# Reading side-chain changes in a minibinder against Ribonuclease VapC

The target is Ribonuclease VapC from unclassified Candidatus Bathyarchaeota.

Target sequence: MRRGSIFVDTNAVVWYLKGKPDVVNLLDGYERLCSNIVVFLETLHVYRRALLRTGMRLNLEPIVEFFQAVTLLPVEPISLEEIVKVIVDYNLLPNDALIAITCRYYGIDTIVSLDEDFRRVPWLTVVP

Starting binder: MSAREMRILRLLVRILRAQWKLIDKLEDDDDLTPDERRERKEELEEQQEMIERVLRRMRRRRKRRRRRRRRRAAQ

A model of the two together, with the target as the first chain:
Amino acid sequence: MRRGSIFVDTNAVVWYLKGKPDVVNLLDGYERLCSNIVVFLETLHVYRRALLRTGMRLNLEPIVEFFQAVTLLPVEPISLEEIVKVIVDYNLLPNDALIAITCRYYGIDTIVSLDEDFRRVPWLTVVP
Amino acid sequence: MSAREMRILRLLVRILRAQWKLIDKLEDDDDLTPDERRERKEELEEQQEMIERVLRRMRRRRKRRRRRRRRRAAQ
């Protein structure tokens, strides 16, 4: 049975692309993978570093193509004060606070992440 | 995205997985000889060439799909 929509954070995308079986099985169970520009840029950074460390040509187009199958959520209206409050209230890295806010704005209550920090966010269910 | 485009995307992801596994092995395995390390890098280069070929296929498929949609909309 396929579930509806889920937000995938950067480490979930990276592990999916690395073929970690439990992450692949989990994500394949959802009808629609949602993410945002923050996750896309972080994924580019991770792949770019991997290529540079091994001396490969810097071609990031495979990440662009993968994200064609992802629903990229438009940037929500930004409140700098809200971002700071979420960082402080839940002890999150700034990018994670923005991700949590995006999920709340779009009504996505489930995030795929291997980061334990999201478990501190009361409006999110973290899987696995 | 069409069924054929999805199949090509799945091929891209499989090659990317193989590439990333080799990258991780190169970074994690201190015991590789210089010859073994060179062989792994040659394999990575081959995988990158395969990725580039698949990307060209995806770009061509998009161009064909866009031309067909424009023709149908004009009818």

Every structure, and every verdict on whether binding rises, falls or holds, is computed rather than measured.

## L9I/I51L/L55R

How does L9I/I51L/L55R alter the interaction with the target?

Result: The predicted interaction is greatly diminished, so the starting design remains the reference. Binder Leu55 rests on target Glu61, Pro62 and Glu65; arginine keeps the glutamates but loses the proline, possibly giving up useful nonpolar contact. Binder Ile9 settles against target Ala69 and Leu51 keeps Pro62, while the binder's Glu52 loses its salt bridge to target Arg57.

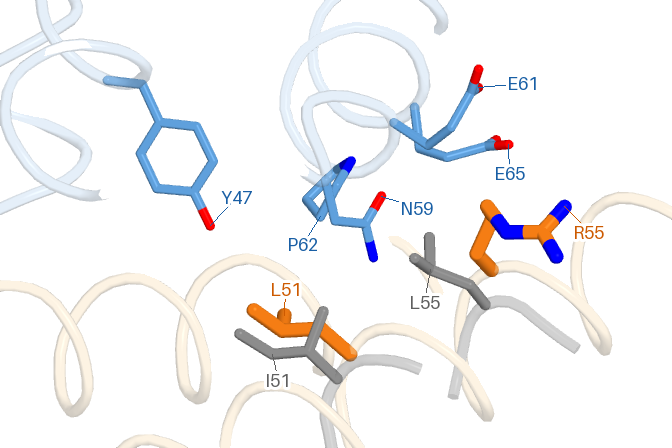
L55R and I51L, with old side chains gray and new ones orange, beside target Glu61, Pro62 and Glu65 in blue. Each close-up shows one of several predicted models, with close polar atoms joined by dashes; the text follows the consensus of the predictions, so the two can differ.

## L12Y/V13S/E52Q/L55Q

Does modelled binding drop with L12Y/V13S/E52Q/L55Q?

Result: Yes, steeply, and the mutant cannot be placed reliably. In the reference, binder Leu12 and Leu55 cover target Pro62, and binder Val13 touches target Leu17. Making all three more polar, while removing the charge that pairs with target Arg57, may undermine several supports at once.

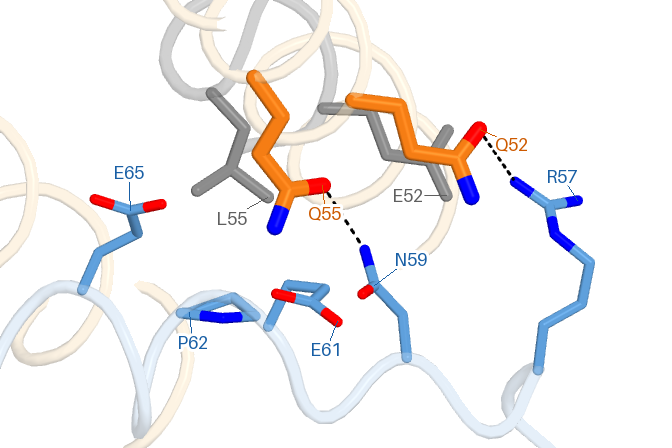
L55Q and E52Q with target Arg57, Pro62 and Glu65.

## E45R/L55V

Is E45R/L55V expected to bind more tightly than the reference?

Result: Yes, more tightly, and it becomes the reference. Binder Arg45 lies against target Met56, as glutamate did. The smaller Val55 retains target Pro62 and Glu65, perhaps letting the helices seat better: binder Val13 now reaches target Phe66, and binder Glu52 hydrogen-bonds to target Asn59. Either change could be responsible.

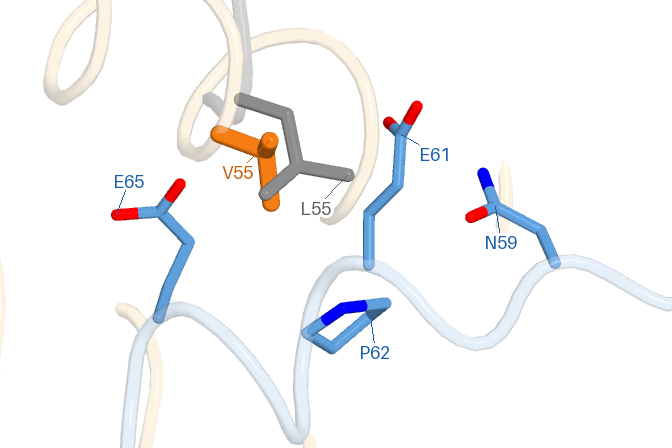
L55V with target Glu61, Pro62 and Glu65.

## R17K/R45K/R59A

Does R17K/R45K/R59A reduce predicted affinity?

Result: Yes, affinity seems to fall sharply, with no dependable binding position. Binder Arg17 hydrogen-bonds to the backbone of target Tyr16, and Arg45 touches target Met56; lysine keeps their charge but not their shape. Alanine cannot replace binder Arg59's salt bridges to target Glu61 and Glu65.

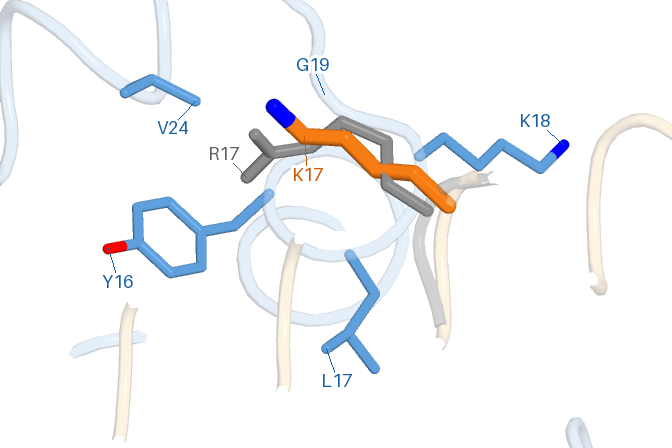
R17K with target Tyr16, Lys18 and Gly19.

## L9F/L26F/I51Y

What does L9F/L26F/I51Y do to the bound state?

Result: The modelled complex is strongly destabilised, and its arrangement is uncertain. The binder's Leu9, Leu26 and Ile51 meet target Phe66, Thr54 and Pro62 respectively. Bulky rings at all three may crowd the interface.

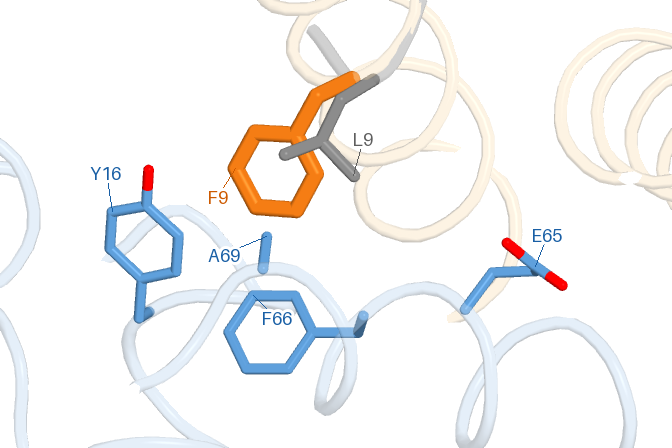
L9F with target Glu65, Phe66 and Ala69.

## L9A/R17Y/I23N/Q48E

How does L9A/R17Y/I23N/Q48E affect the interaction?

Result: It is predicted to be much weaker, and no trustworthy complex emerges. The changes shorten the binder leucine touching target Phe66 and put a polar group where Ile23 meets target Ala50 and Thr54. They also replace the binder residues that hydrogen-bond to the backbones of target Tyr16 and Arg57, leaving several possible causes.

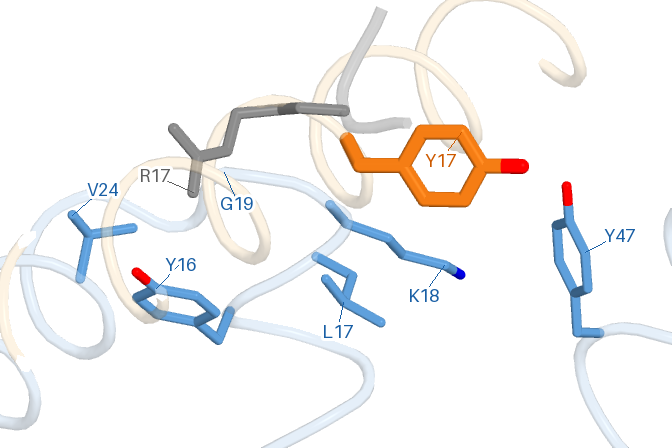
R17Y, laid onto the earlier design's pose, with target Tyr16, Lys18 and Gly19.

## L11R/W20F/L22I/E27L

Does computed binding drop with L11R/W20F/L22I/E27L?

Result: No, it climbs, and this mutant is the new reference. Binder Leu27 trades glutamate's salt bridge with target Arg53 for packing against Arg53 and Thr54, which may suit their nonpolar portions. Binder Phe20 keeps target Lys18 and Tyr47 but covers less than tryptophan. Binder positions 11 and 22 make no lasting target contact before or after.

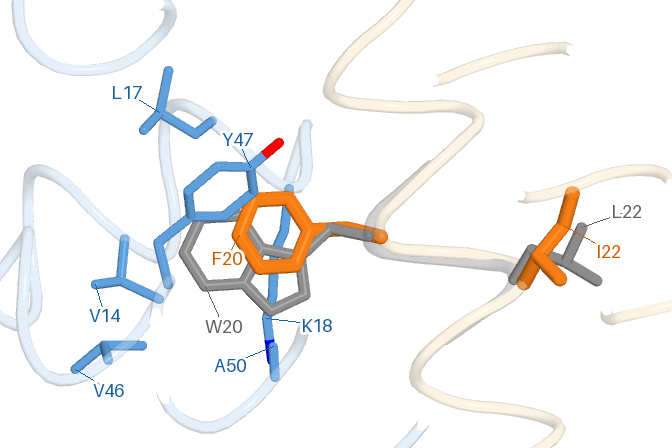
W20F and L22I with target Leu17, Lys18 and Tyr47.

## Q48N/V55N/M58H

Should Q48N/V55N/M58H bind more tightly than the reference?

Result: No, it is predicted to bind far less tightly, in no well-defined position. Asparagine may be too short to reach the target's Arg57 backbone as binder Gln48 does, and too polar to replace Val55 over target Pro62. Histidine also replaces the flexible binder methionine beside target Glu65.

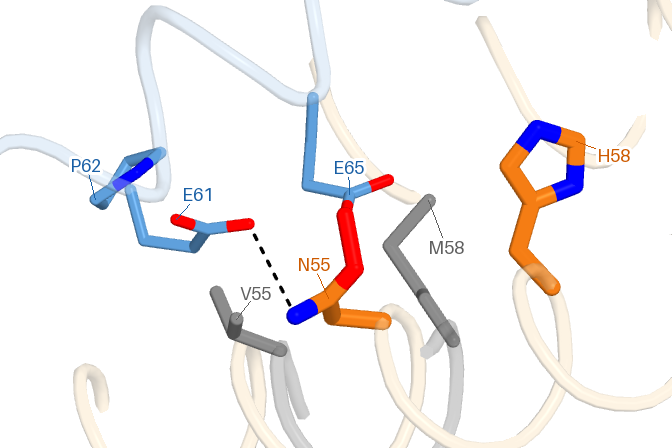
V55N and M58H with target Glu61, Pro62 and Glu65.

## L27S/R62N

Does L27S/R62N lower the expected affinity?

Result: Yes, affinity seems to decrease. Binder Ser27 only grazes target Arg53, where leucine covered both it and Thr54. Binder Asn62 swaps a salt bridge with target Glu65 for a hydrogen bond and loses Gln68. Both shorter side chains plausibly give up useful contact.

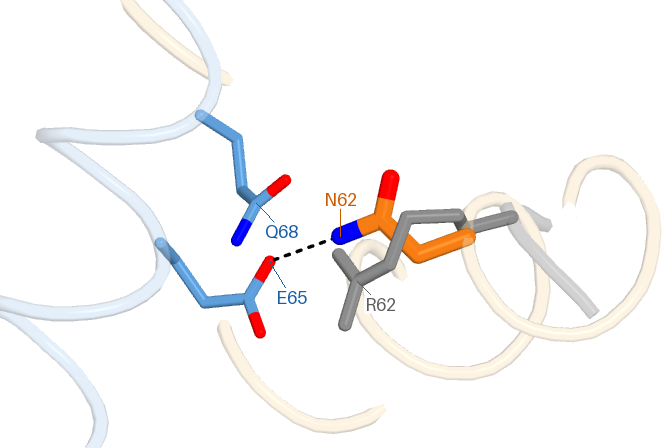
R62N with target Glu65 and Gln68.

## Q48H/E52A/M58L

How does the bound state respond to Q48H/E52A/M58L?

Result: Its predicted stability is essentially unaltered, so the reference stays. Binder His48 preserves the hydrogen bond to the target's Arg57 backbone, and Leu58 still touches target Glu65. Ala52 gives up the bonds to target Arg57 and Asn59, but binder Glu49 takes over the salt bridge, which may compensate.

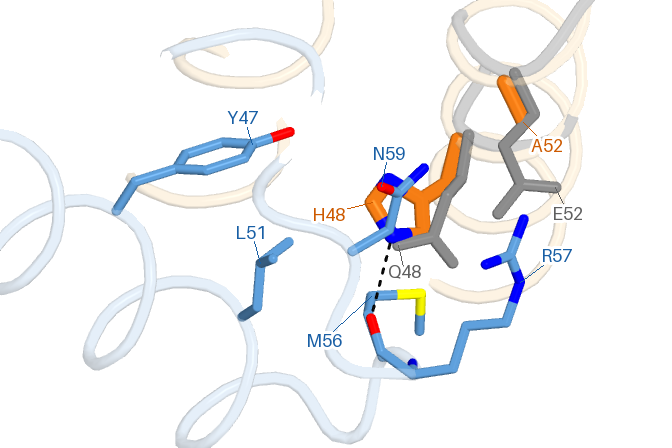
Q48H and E52A with target Leu51, Arg57 and Asn59.

## L16K/F20Y/R45E

How does L16K/F20Y/R45E change the interaction?

Result: The computed interaction is severely diminished, with no reliable placement. Binder Leu16 sits against target Tyr47 and Pro62, where burying a charge is probably costly. The mutant also adds a hydroxyl to the binder ring beside target Lys18 and restores the starting glutamate near target Met56, so lysine cannot be singled out.

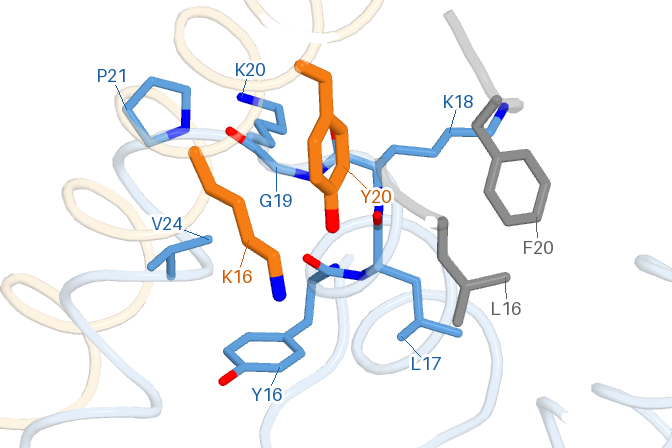
F20Y and L16K, laid onto the earlier design's pose, with target Tyr16, Leu17 and Lys18.

## F20W/L27I

Does predicted binding drop with F20W/L27I?

Result: No, it holds about steady, and the reference is kept. Binder Trp20 adds target Leu17, Val46 and Ala50 to the Lys18 and Tyr47 that phenylalanine touches, while Ile27 matches leucine's contacts. A wider footprint does not necessarily help.

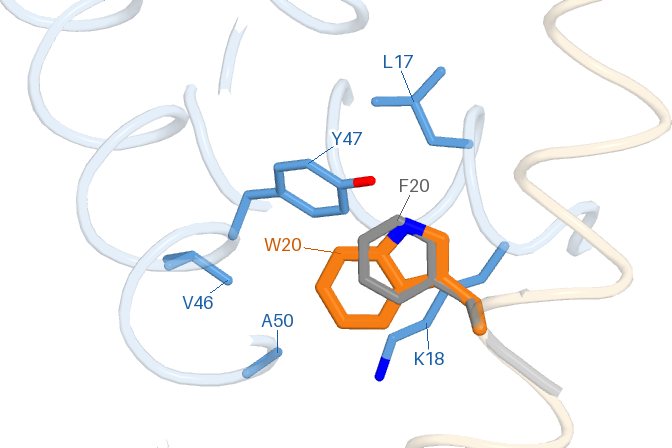
F20W with target Leu17, Lys18, Val46, Tyr47 and Ala50.

## L12E/R17Q/Q48R/E52Q

Is L12E/R17Q/Q48R/E52Q modelled as a tighter binder than the reference?

Result: No, as a far weaker one, whose position is unresolved. A charge replaces binder Leu12 over target Pro62, and binder Arg17's backbone hydrogen bond is put at risk. Beside target Arg57, the binder gains a positive charge and loses a negative one, which could cause repulsion.

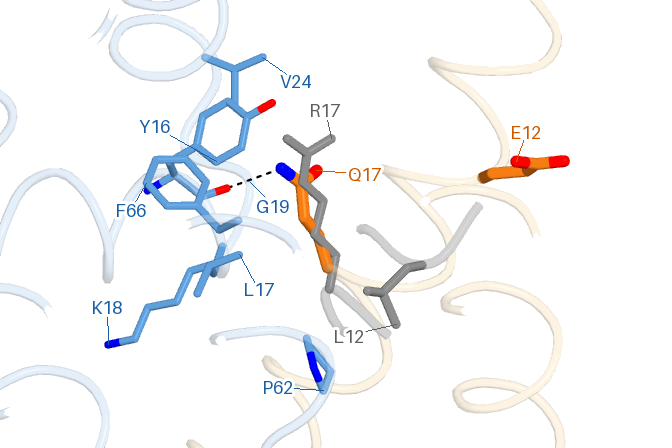
R17Q and L12E with target Tyr16, Lys18, Pro62 and Phe66.

## L9E/I23T/Q48Y

Does L9E/I23T/Q48Y reduce affinity?

Result: Yes, predicted affinity decreases greatly, and the binder shifts. Its Tyr48 keeps the hydrogen bond to the target's Arg57 backbone and adds bonds to Asn59. However, binder Thr23 loses target Ala50, Glu9 lacks even leucine's faint contacts, and Leu12 leaves target Pro62. The lost packing may outweigh the local gains.

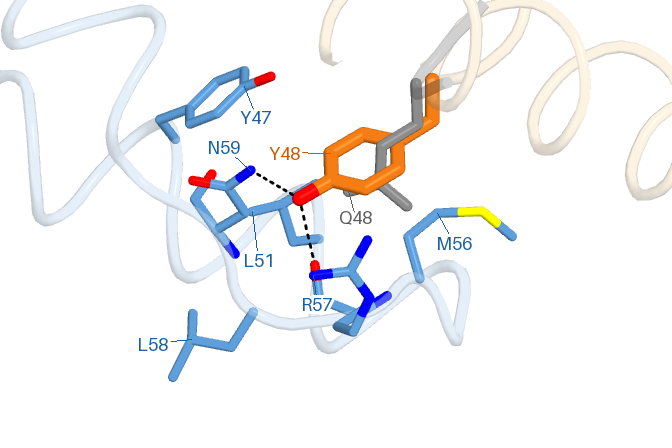
Q48Y with target Leu51, Arg57 and Asn59.

## L44Q/M58K

What is the impact of L44Q/M58K on the bound state?

Result: It is predicted to be heavily destabilised, leaving no credible arrangement. Binder Leu44 lies against target Thr54 and Met56, a patch that probably suits hydrocarbon better than an amide. Lysine simultaneously replaces binder Met58 beside target Glu65, so the effects are not separated.

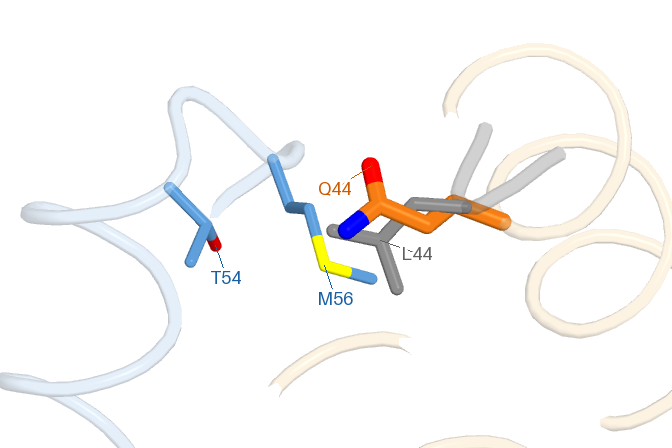
L44Q with target Thr54 and Met56.

## D24Y/V55R/M58K

How does D24Y/V55R/M58K alter the interaction?

Result: The modelled interaction is diminished. Binder Arg55 forms salt bridges with target Glu61 and Glu65, and Lys58 pairs with Glu65 too. Yet binder positions 55 and 12 both lose target Pro62, and binder Tyr24 touches target Lys18 without aspartate's salt bridge. The new charge pairs apparently do not repay these losses.

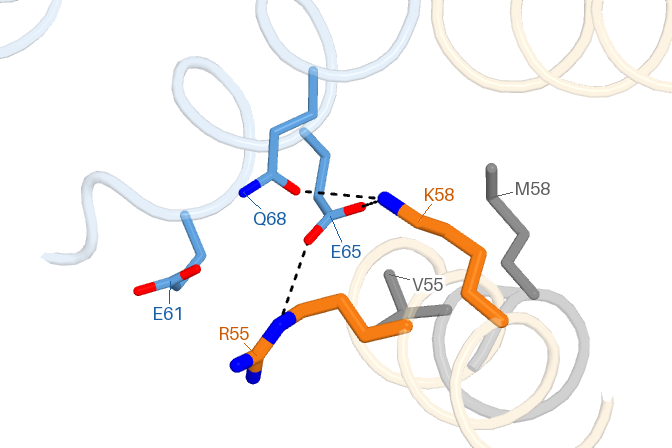
V55R and M58K, with the old binder laid onto the new pose, beside target Glu61, Glu65 and Gln68.

## I23M/R45L/V55I

Does expected binding drop with I23M/R45L/V55I?

Result: No, it stays roughly level, and the changes are not kept. Binder Met23 extends isoleucine's contacts to target Tyr47 and Leu51, Leu45 keeps target Met56, and Ile55 keeps target Pro62. These positions seem to tolerate nonpolar alternatives, though binder Leu12 and Leu44 lose some packing.

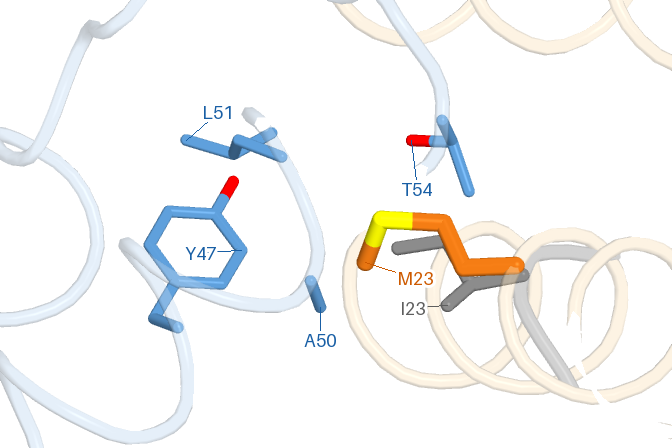
I23M with target Tyr47, Ala50, Leu51 and Thr54.

## L9H/L16I/I51L

Is L9H/L16I/I51L predicted to bind more tightly than the reference?

Result: Yes, more tightly, and it becomes the reference. Binder His9 rests on target Phe66, which leucine only brushed. Binder Ile16 exchanges target Tyr47 for Leu17 and, like binder Leu51, keeps Pro62. Binder Leu12 gains target Glu65 and Phe66. Closer packing here may explain the gain, though no single change is isolated.

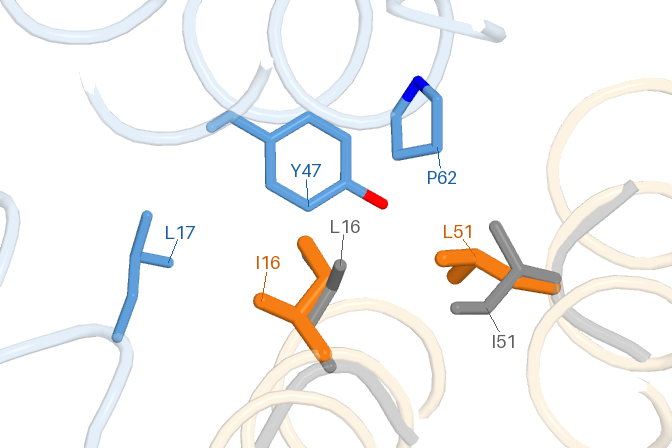
L16I and I51L with target Leu17, Tyr47 and Pro62.

## What the target wants from a binder

The best design combines E45R/L55V, L11R/W20F/L22I/E27L and L9H/L16I/I51L. It is predicted to bind far better than the start, with a confidently modelled interface.

Final binder: MSAREMRIHRRLVRIIRAQFKIIDKLLDDDDLTPDERRERKEELREQQEMLERVVRRMRRRRKRRRRRRRRRAAQ

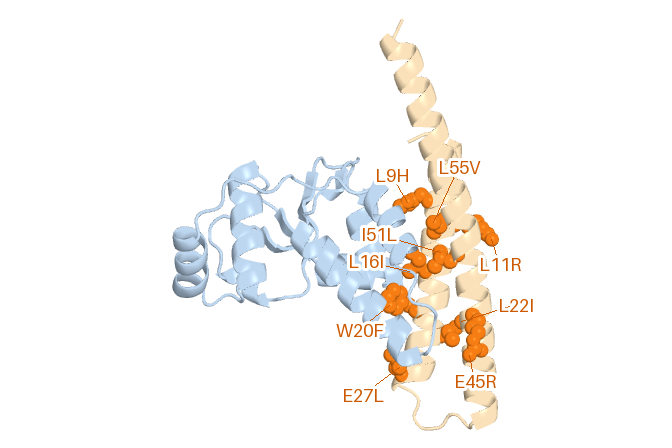
The whole final complex, with the target pale blue, the binder pale orange and side chains that differ from the start as orange spheres.

The predictions favor moderately sized aliphatic side chains at binder positions 12, 16, 51 and 55, around target Pro62, with His9 and Val13 against target Phe66. They favor Phe or Trp at binder position 20, beside target Lys18 and Tyr47, and nonpolar residues at 23, 26, 27 and 44, around target Thr54.

Polar contacts border this packing. The favored designs keep binder Arg17 by target Lys18 and Gly19, Gln19 by target Tyr47, Asp24 paired with target Lys18, and Arg62 paired with target Glu65. At binder position 48, Gln or His bonds to the target's Arg57 backbone, with a binder glutamate nearby for its charge.

The predictions disfavor polar or charged replacements in the nonpolar patches, several bulky rings added together, and salt bridges gained at the expense of covering target Pro62. Because every mutant combines changes, these preferences are inferred from patterns across them.